Student: One glutamate stands out at this site, a negative charge beside a patch of phenylalanines. It belongs to our target, a DNA-directed RNA polymerase subunit from Bilateria.

The target sequence is MRQALVEPTVYGFVIAVTTIDNIGAGVIQPGRGFVLYPVKYKAIVFRPFKGEVVDAVVTQVNKVGLFTEIGPMSCFISRHSIPSEMEFDPNSNPPCYKTMDEDIVIQQDDEIRLKIVGTRVDKNDIFAIGSLMDDYLGLVS

The starting nanobody is QVQLVESGGGLVQPGRSLRLSCAASGYSRMIIMQAWYRQAPGKQRELVASIIIEDEIDYADSVKGRFTISRDNGKNTVYLQMNSLKPEDTAVYYCNVYPYDYWGQGTQVTVSS

Here is the predicted structure of the unmutated complex.
């Protein structure tokens, strides 16, 4: 049984293949023991847009910012895109960003709401750049 | 499989220089951060220098002005040039890249008179 999932494309991450429109003629690879098939298909994709507000899970916290995952896509939030009232505390375990009164603490495994301010695309991969600089962004309660 | 191999460490006198190298292979995802960390005995691992995304560079305050992170074309090798070494720079140095969770053996740097 073969799964028809495809790696990230310029259209985003493939979440599900909904139809297979065409399976082309096989090309036997002499001496290799396998056959190549061109395939045309339709899929549901995840493609983030600049300005979109999404929820993400924090995976790493350090002095340069917050590293997060939005489903299959990584998203980086620079320290400069974290409100200045939140200070990095390297001595906590795990490290965190927190307000002075410690009312809000963001650390690894927390869920946060971020705004996508940019994306970077290479061949078969994409990641996002995020911000917490609006009042409605940050730790999800 | 991603692999990261650190090299270039050694025993040096204070005030001398060393250049660390990190050879990388097996990347399949885009790299968000390429970084050098260090860990001295009994201390937590510390971020020393990083290159984030294209060319945003950051240093720990204790090494600013003395250490320089760089990389070659193709981004398969990352370097840490360490000048004016001090005894407090003694540690095992590791390279690491986000989003991968891989830590090699590191390379020992010992600065003693």
């Amino acid at each position: 049984m073969r799964q028809a999932l495809v790696e990230p494309t310029v259209y985003g991450f493939v979440i599900a293949v909904t139809t297979i429109d065409n399976i082309g003629a096989g090309v036997i690879q002499p001496g290799r023991g396998f056959v190549l098939y061109p395939v045309k298909y339709k899929a549901i994709v995840f493609r983030p847009f600049k300005g979109e507000v999404v929820d993400a899970v924090v995976t790493q916290v350090n002095k340069v910012g917050l590293f997060t995952e939005i489903g299959p896509m990584s998203c980086f939030i620079s320290r400069h895109s974290i409100p200045s009232e939140m200070e990095f505390d390297p001595n906590s375990n795990p490290p965190c960003y927190k307000t002075m009164d410690e009312d809000i603490v963001i650390q690894q495994d927390d869920e946060i709401r971020l705004k996508i301010v940019g994306t970077r695309v290479d061949k078969n991969d994409i990641f996002a750049i995020g911000s917490l600089m609006d009042d409605y962004l940050g730790l999800v309660s | 499989q991603v692999q990261l191999v650190e090299s270039g460490g050694g025993l040096v006198q204070p005030g001398r220089s060393l250049r660390l190298s990190c050879a990388a292979s097996g990347y399949s995802r885009m790299i968000i951060m390429q970084a050098w960390y260090r860990q001295a005995p009994g201390k937590q691992r510390e971020l020393v220098a990083s290159i984030i995304i294209e060319d945003e560079i950051d240093y720990a305050d204790s090494v600013k002005g003395r250490f320089t992170i760089s990389r070659d074309n193709g981004k398969n090798t990352v370097y840490l040039q360490m000048n004016s070494l001090k005894p407090e720079d003694t540690a095992v140095y590791y390279c690491n890249v986000y989003p991968y969770d891989y830590w090699g053996q590191g390379t020992q740097v010992t600065v003693s008179s």

How do we compare designs?

Tutor: Structures and outcomes here all come from computation, with no affinity measured. Each round puts one mutation into the parent, the best design so far, and compares the two. Numbering runs sequentially along each chain, without an antibody scheme.

Student: What does Tyr98Gln do in the binder's CDR3?

Tutor: Predicted affinity decreases. The tyrosine hydrogen-bonds to target Thr59 and Glu69 while lying against Gln60 and Phe67. Glutamine keeps the packing but loses both bonds, probably because it cannot match the reach of the tyrosine hydroxyl. Binder Arg29 also loses its hydrogen bond to target Ser74.

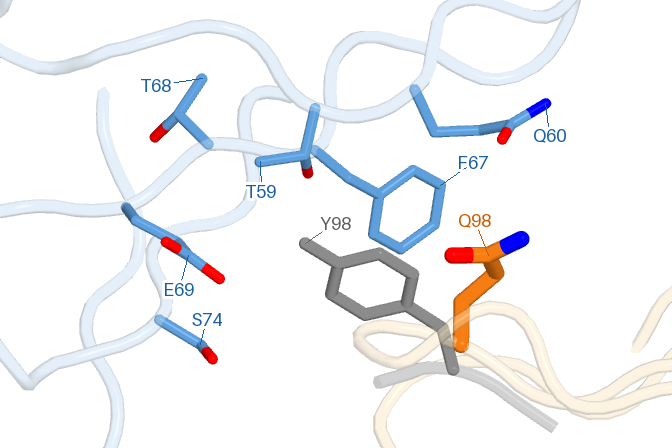
Tyr98Gln near target Thr59, Gln60, Phe67 and Glu69, with the old side chain gray, the new one orange and target residues blue. Dashes in these pictures mark polar contacts in a single prediction; a bond that most other predictions lack is treated as absent in the text.

Student: What about Tyr59Asp in CDR2?

Tutor: The calculation disfavors it. Both tyrosine and aspartate hydrogen-bond to target Lys63 through the binder's backbone, so the contacts don't explain the loss.

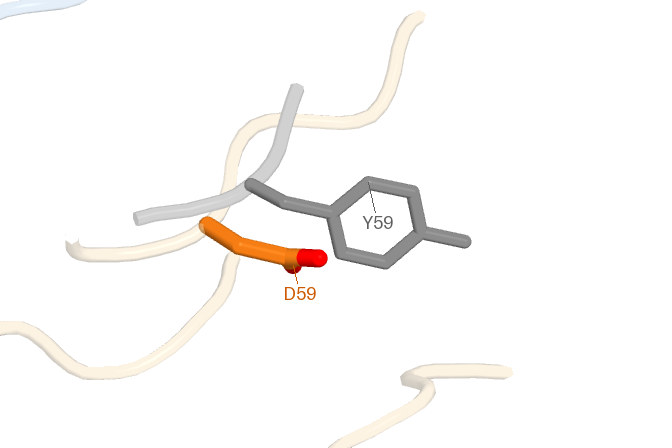
Tyr59Asp, with no target residue close enough to draw.

Student: And Met30Ala in CDR1?

Tutor: That is computed to be favorable, and it enters the parent. Methionine touches target Arg120, Val121, Asp122, Asp125 and Phe127. Alanine gives up the first two, keeping the others and the backbone hydrogen bond to Asp125. Perhaps a methyl group fits this largely charged patch more comfortably than a long, greasy chain.

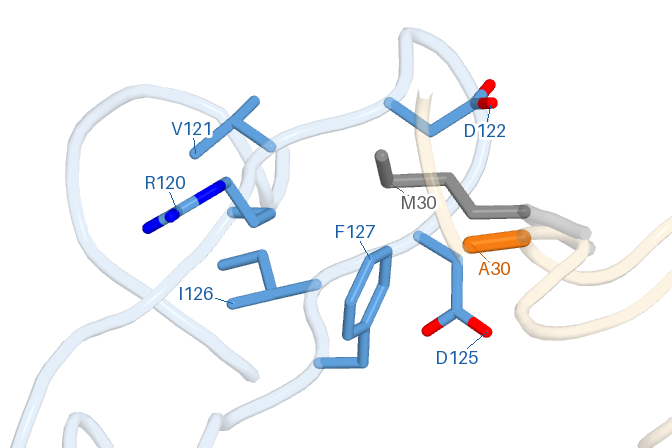
Met30Ala beside target Arg120, Val121, Asp122, Asp125 and Phe127.

Student: How does Asp101Asn fare in CDR3?

Tutor: Predicted affinity is about the same. Neither residue makes lasting contact with the target, so removing the charge seems to matter little. The parent keeps aspartate.

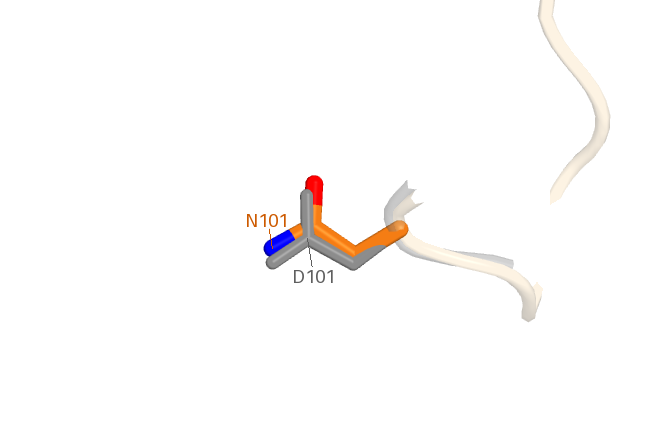
Asp101Asn, with no target residue within drawing range.

Student: What happens with Tyr59Pro?

Tutor: It is computed to be unfavorable. Proline restricts the backbone, yet the hydrogen bond to target Lys63 survives. Binder Glu54 even gains a salt bridge to target Arg120, leaving no clear cause at the interface.

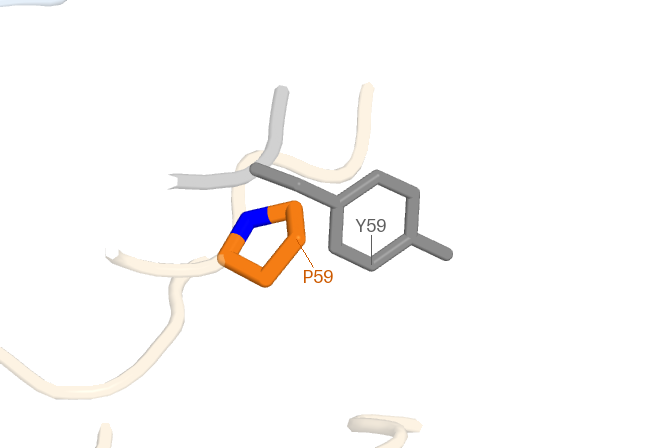
Tyr59Pro, with no target residue near enough to show.

Student: And a positive charge there, Tyr59Lys?

Tutor: Predicted affinity decreases. As with proline, the backbone bond to target Lys63 stays and binder Glu54 pairs with target Arg120. Since such different replacements all fall short, the tyrosine ring may support the nanobody's own structure.

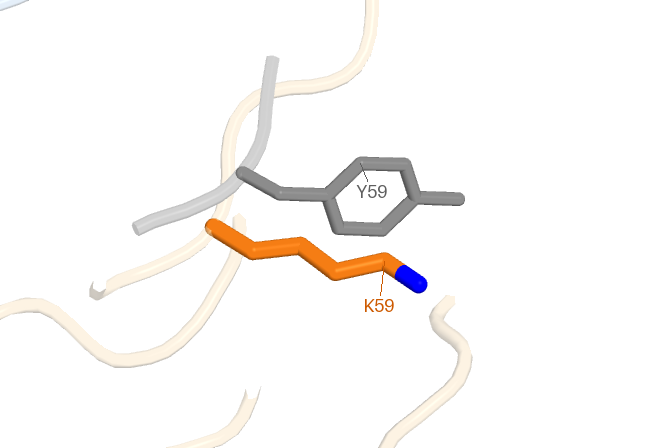
Tyr59Lys, with no target residue close enough to appear.

Student: What does Ser28Thr do in CDR1?

Tutor: The calculation finds it essentially neutral. Threonine adds a methyl group, but neither side chain steadily engages the target. Serine stays.

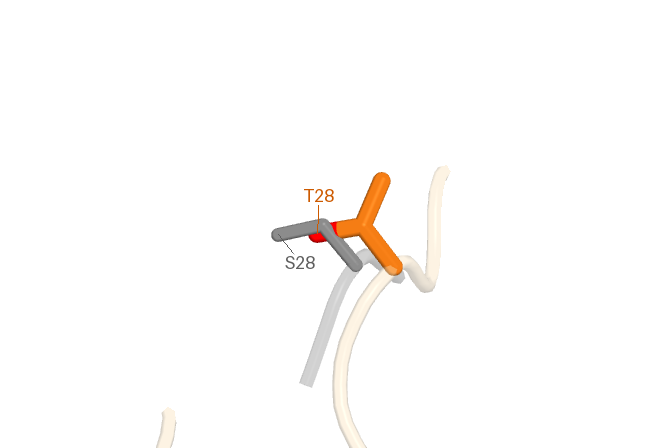
Ser28Thr, with no target residue in drawing range.

Student: How about Ser50Arg in CDR2?

Tutor: It is strongly disfavored by the calculation. Serine just grazes target Val64, whereas with arginine the complex cannot be modelled reliably. A long, positive side chain might crowd Val64 or repel neighboring Lys63, though that is only an inference.

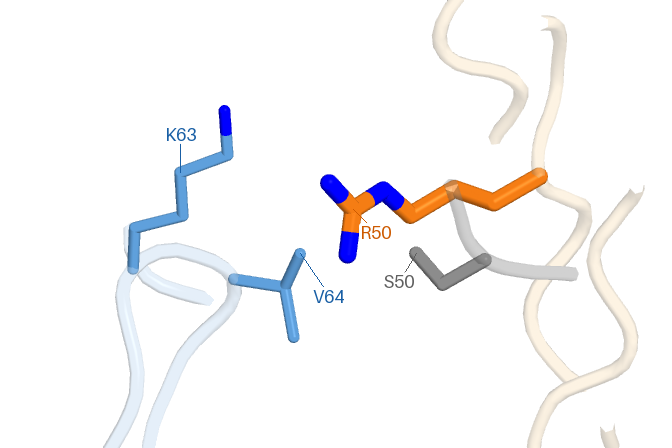
Ser50Arg beside target Lys63 and Val64.

Student: What comes of Arg29Gly in CDR1?

Tutor: Predicted affinity decreases sharply. In this parent, arginine forms salt bridges with target Glu69 and Asp125 and a hydrogen bond with Ser74. Glycine has no side chain to do that and merely brushes target Asp122, Lys123 and Asp125. Binder Tyr98 also loses its bond to Glu69, and a new salt bridge from binder Asp58 to target Arg79 apparently cannot compensate.

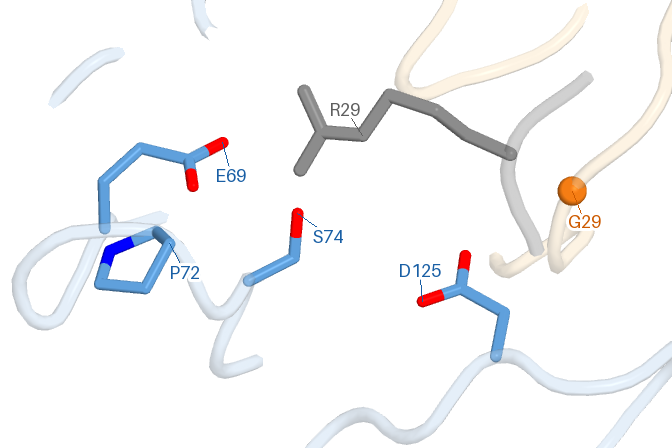
Arg29Gly with target Glu69, Pro72, Ser74 and Asp125.

Student: What does Tyr59Asp do now that the parent carries Ala30?

Tutor: It is again computed to be unfavorable. The backbone still bonds to target Lys63, and binder Glu54 gains the salt bridge to target Arg120. The contacts still offer no explanation.

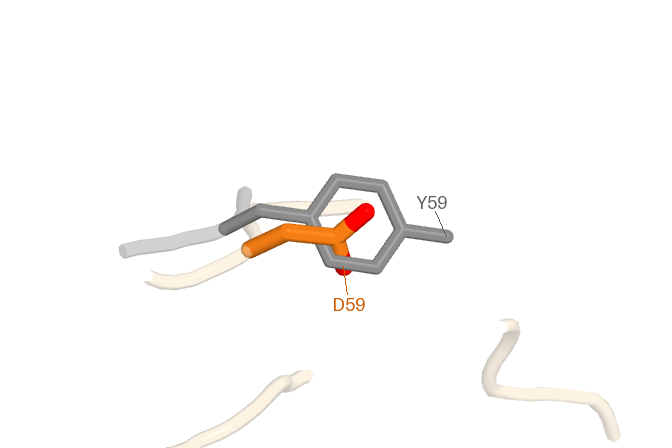
Tyr59Asp in the Ala30 parent, with no target residue close enough to draw.

Student: And Ile52Leu in CDR2?

Tutor: Predicted affinity increases, so leucine is carried forward. Isoleucine rests against target Val64 and Phe76, while leucine in this model contacts only Phe76. Nearby, binder Glu54 forms a salt bridge to target Arg120, and binder Glu56 hydrogen-bonds to target His80. Moving the side chain's branch point may let the loop settle better. The Glu54 bridge is no guarantee by itself, since it also appears in disfavored Tyr59 variants.

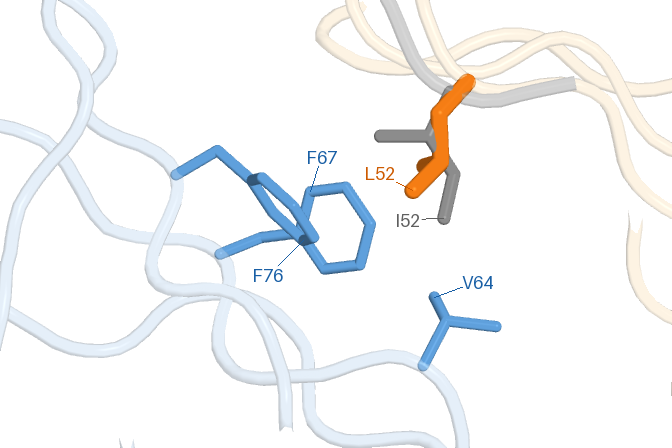
Ile52Leu beside target Val64, Phe67 and Phe76.

Student: What is the result of Ile32Glu in CDR1?

Tutor: It is computed to be highly unfavorable. Isoleucine nestles among target Phe67, Phe76 and Phe127, and the glutamate variant yields no trustworthy binding arrangement. Burying a carboxylate among those rings would strip away its water without supplying a partner, which is the likely problem.

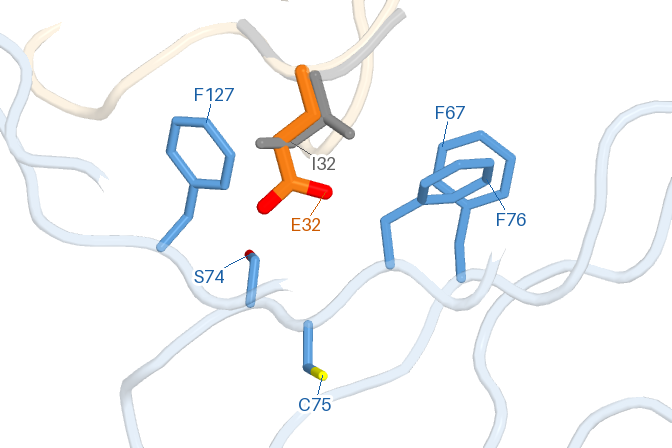
Ile32Glu with target Phe67, Ser74, Phe76 and Phe127.

Student: How does Ile53Tyr fare in CDR2?

Tutor: The calculation favors it, and it joins Ala30 and Leu52 in the parent. Isoleucine reaches only target Phe127, while tyrosine also lies against Phe76, Arg120 and Ile129. Its broad ring plausibly covers more of the hydrophobic patch, and an aromatic face is a good neighbor for arginine.

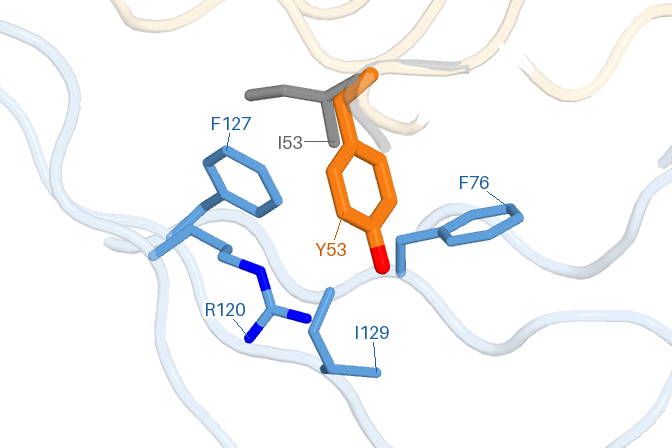
Ile53Tyr among target Phe76, Arg120, Phe127 and Ile129.

Student: What does Ser28Thr do in this parent?

Tutor: Predicted affinity is practically unchanged. Serine has no lasting target contact, and threonine only skims target Lys123. The mutation is not kept.

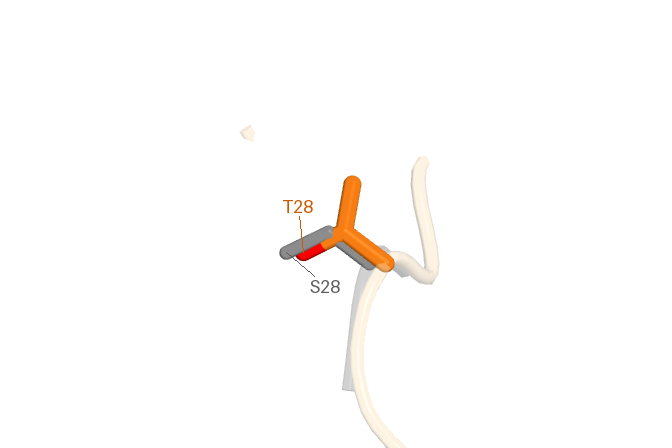
Ser28Thr in the Tyr53 parent, with no target residue near enough to show.

Student: What about Arg29Tyr?

Tutor: The calculation disfavors it heavily. Tyrosine leans against target Asp125 but replaces neither the salt bridge to Glu69 nor the hydrogen bond to Ser74. Size and a hydroxyl seem poor substitutes for arginine's charged tip.

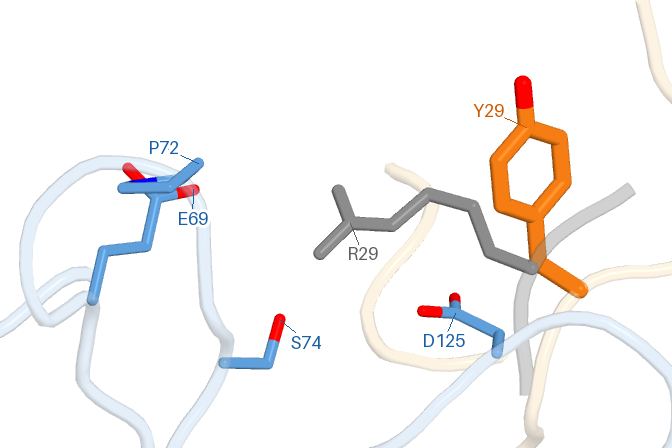
Arg29Tyr near target Glu69, Pro72, Ser74 and Asp125.

Student: And Arg29Ile?

Tutor: Predicted affinity decreases greatly. Isoleucine loses the links to target Glu69 and Ser74 and finds no steady partner. The nanobody shifts, with its Ala30 leaving target Asp122 and Asp125 while its Ile31 meets Asp122 and Phe127. Glycine, tyrosine and isoleucine all lack a positive charge, which suggests that the salt bridge anchors this loop.

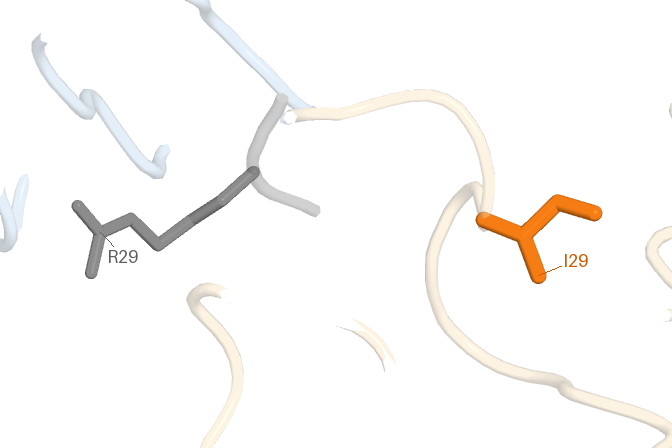
Arg29Ile, with the old binder laid onto the new pose and no target residue close enough to draw.

Student: What happens with Ile32Thr?

Tutor: It is computed to be unfavorable, though less so than glutamate. Isoleucine contacts all three target phenylalanines, while threonine loses Phe76 and only grazes Phe67 and Phe127. It is branched like isoleucine but smaller and more polar, so it probably fills the space poorly.

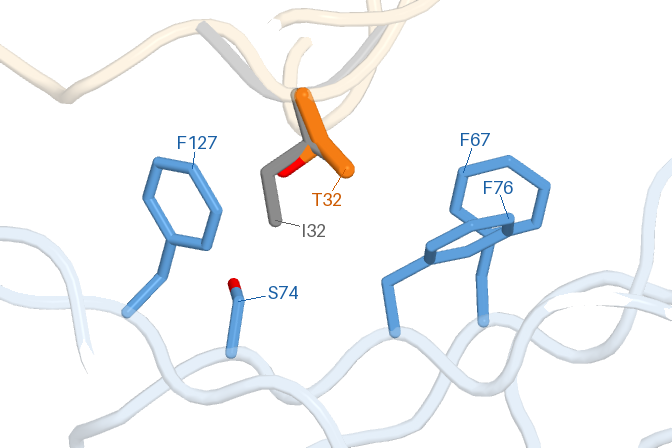
Ile32Thr near target Phe67, Ser74, Phe76 and Phe127.

Student: What does Pro99Met do in CDR3?

Tutor: Predicted affinity decreases. Proline lightly touches target Glu69 and Ser74, and methionine just Ser74. More tellingly, binder Arg29 loses its bonds to both, and binder Tyr98 loses its bond to Glu69. Proline's rigidity may help hold that polar network in place.

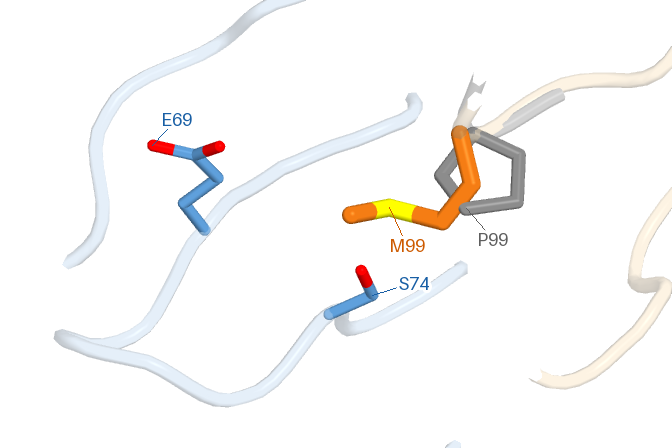
Pro99Met beside target Glu69 and Ser74.

Student: Which design is best overall?

Tutor: The one carrying Met30Ala, Ile52Leu and Ile53Tyr. Its predicted affinity is far higher than the starting nanobody's, and its interface is modelled with confidence.

Its sequence is QVQLVESGGGLVQPGRSLRLSCAASGYSRAIIMQAWYRQAPGKQRELVASILYEDEIDYADSVKGRFTISRDNGKNTVYLQMNSLKPEDTAVYYCNVYPYDYWGQGTQVTVSS

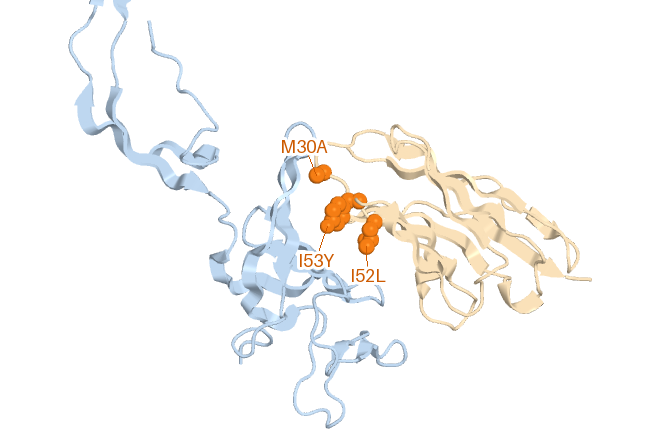
The whole final complex, with the target pale blue, the binder pale orange and side chains that differ from the start as orange spheres.

Student: So what does this target want from a binder?

Tutor: The predictions favor hydrophobic cover for its phenylalanines, flanked by well-placed polar bonds. Binder Ile32 sits among target Phe67, Phe76 and Phe127. Leu52 meets target Phe76 and, in the final model, Val64, while the ring of Tyr53 extends the cover to Arg120 and Ile129. Target Glu69 is best served by both a salt bridge from binder Arg29 and a hydrogen bond from Tyr98.

At the edges, binder Glu54, Glu56 and Asp58 meet target Arg120, His80 and Lys63, although no round tests them directly. The predictions also favor small side chains at binder positions 30 and 50, tyrosine at 59 and proline at 99, while modest changes at 28 and 101 make little difference. They argue against polar or charged residues at 32, arginine at 50, and mutations that break the bonds from Arg29 and Tyr98 to target Glu69.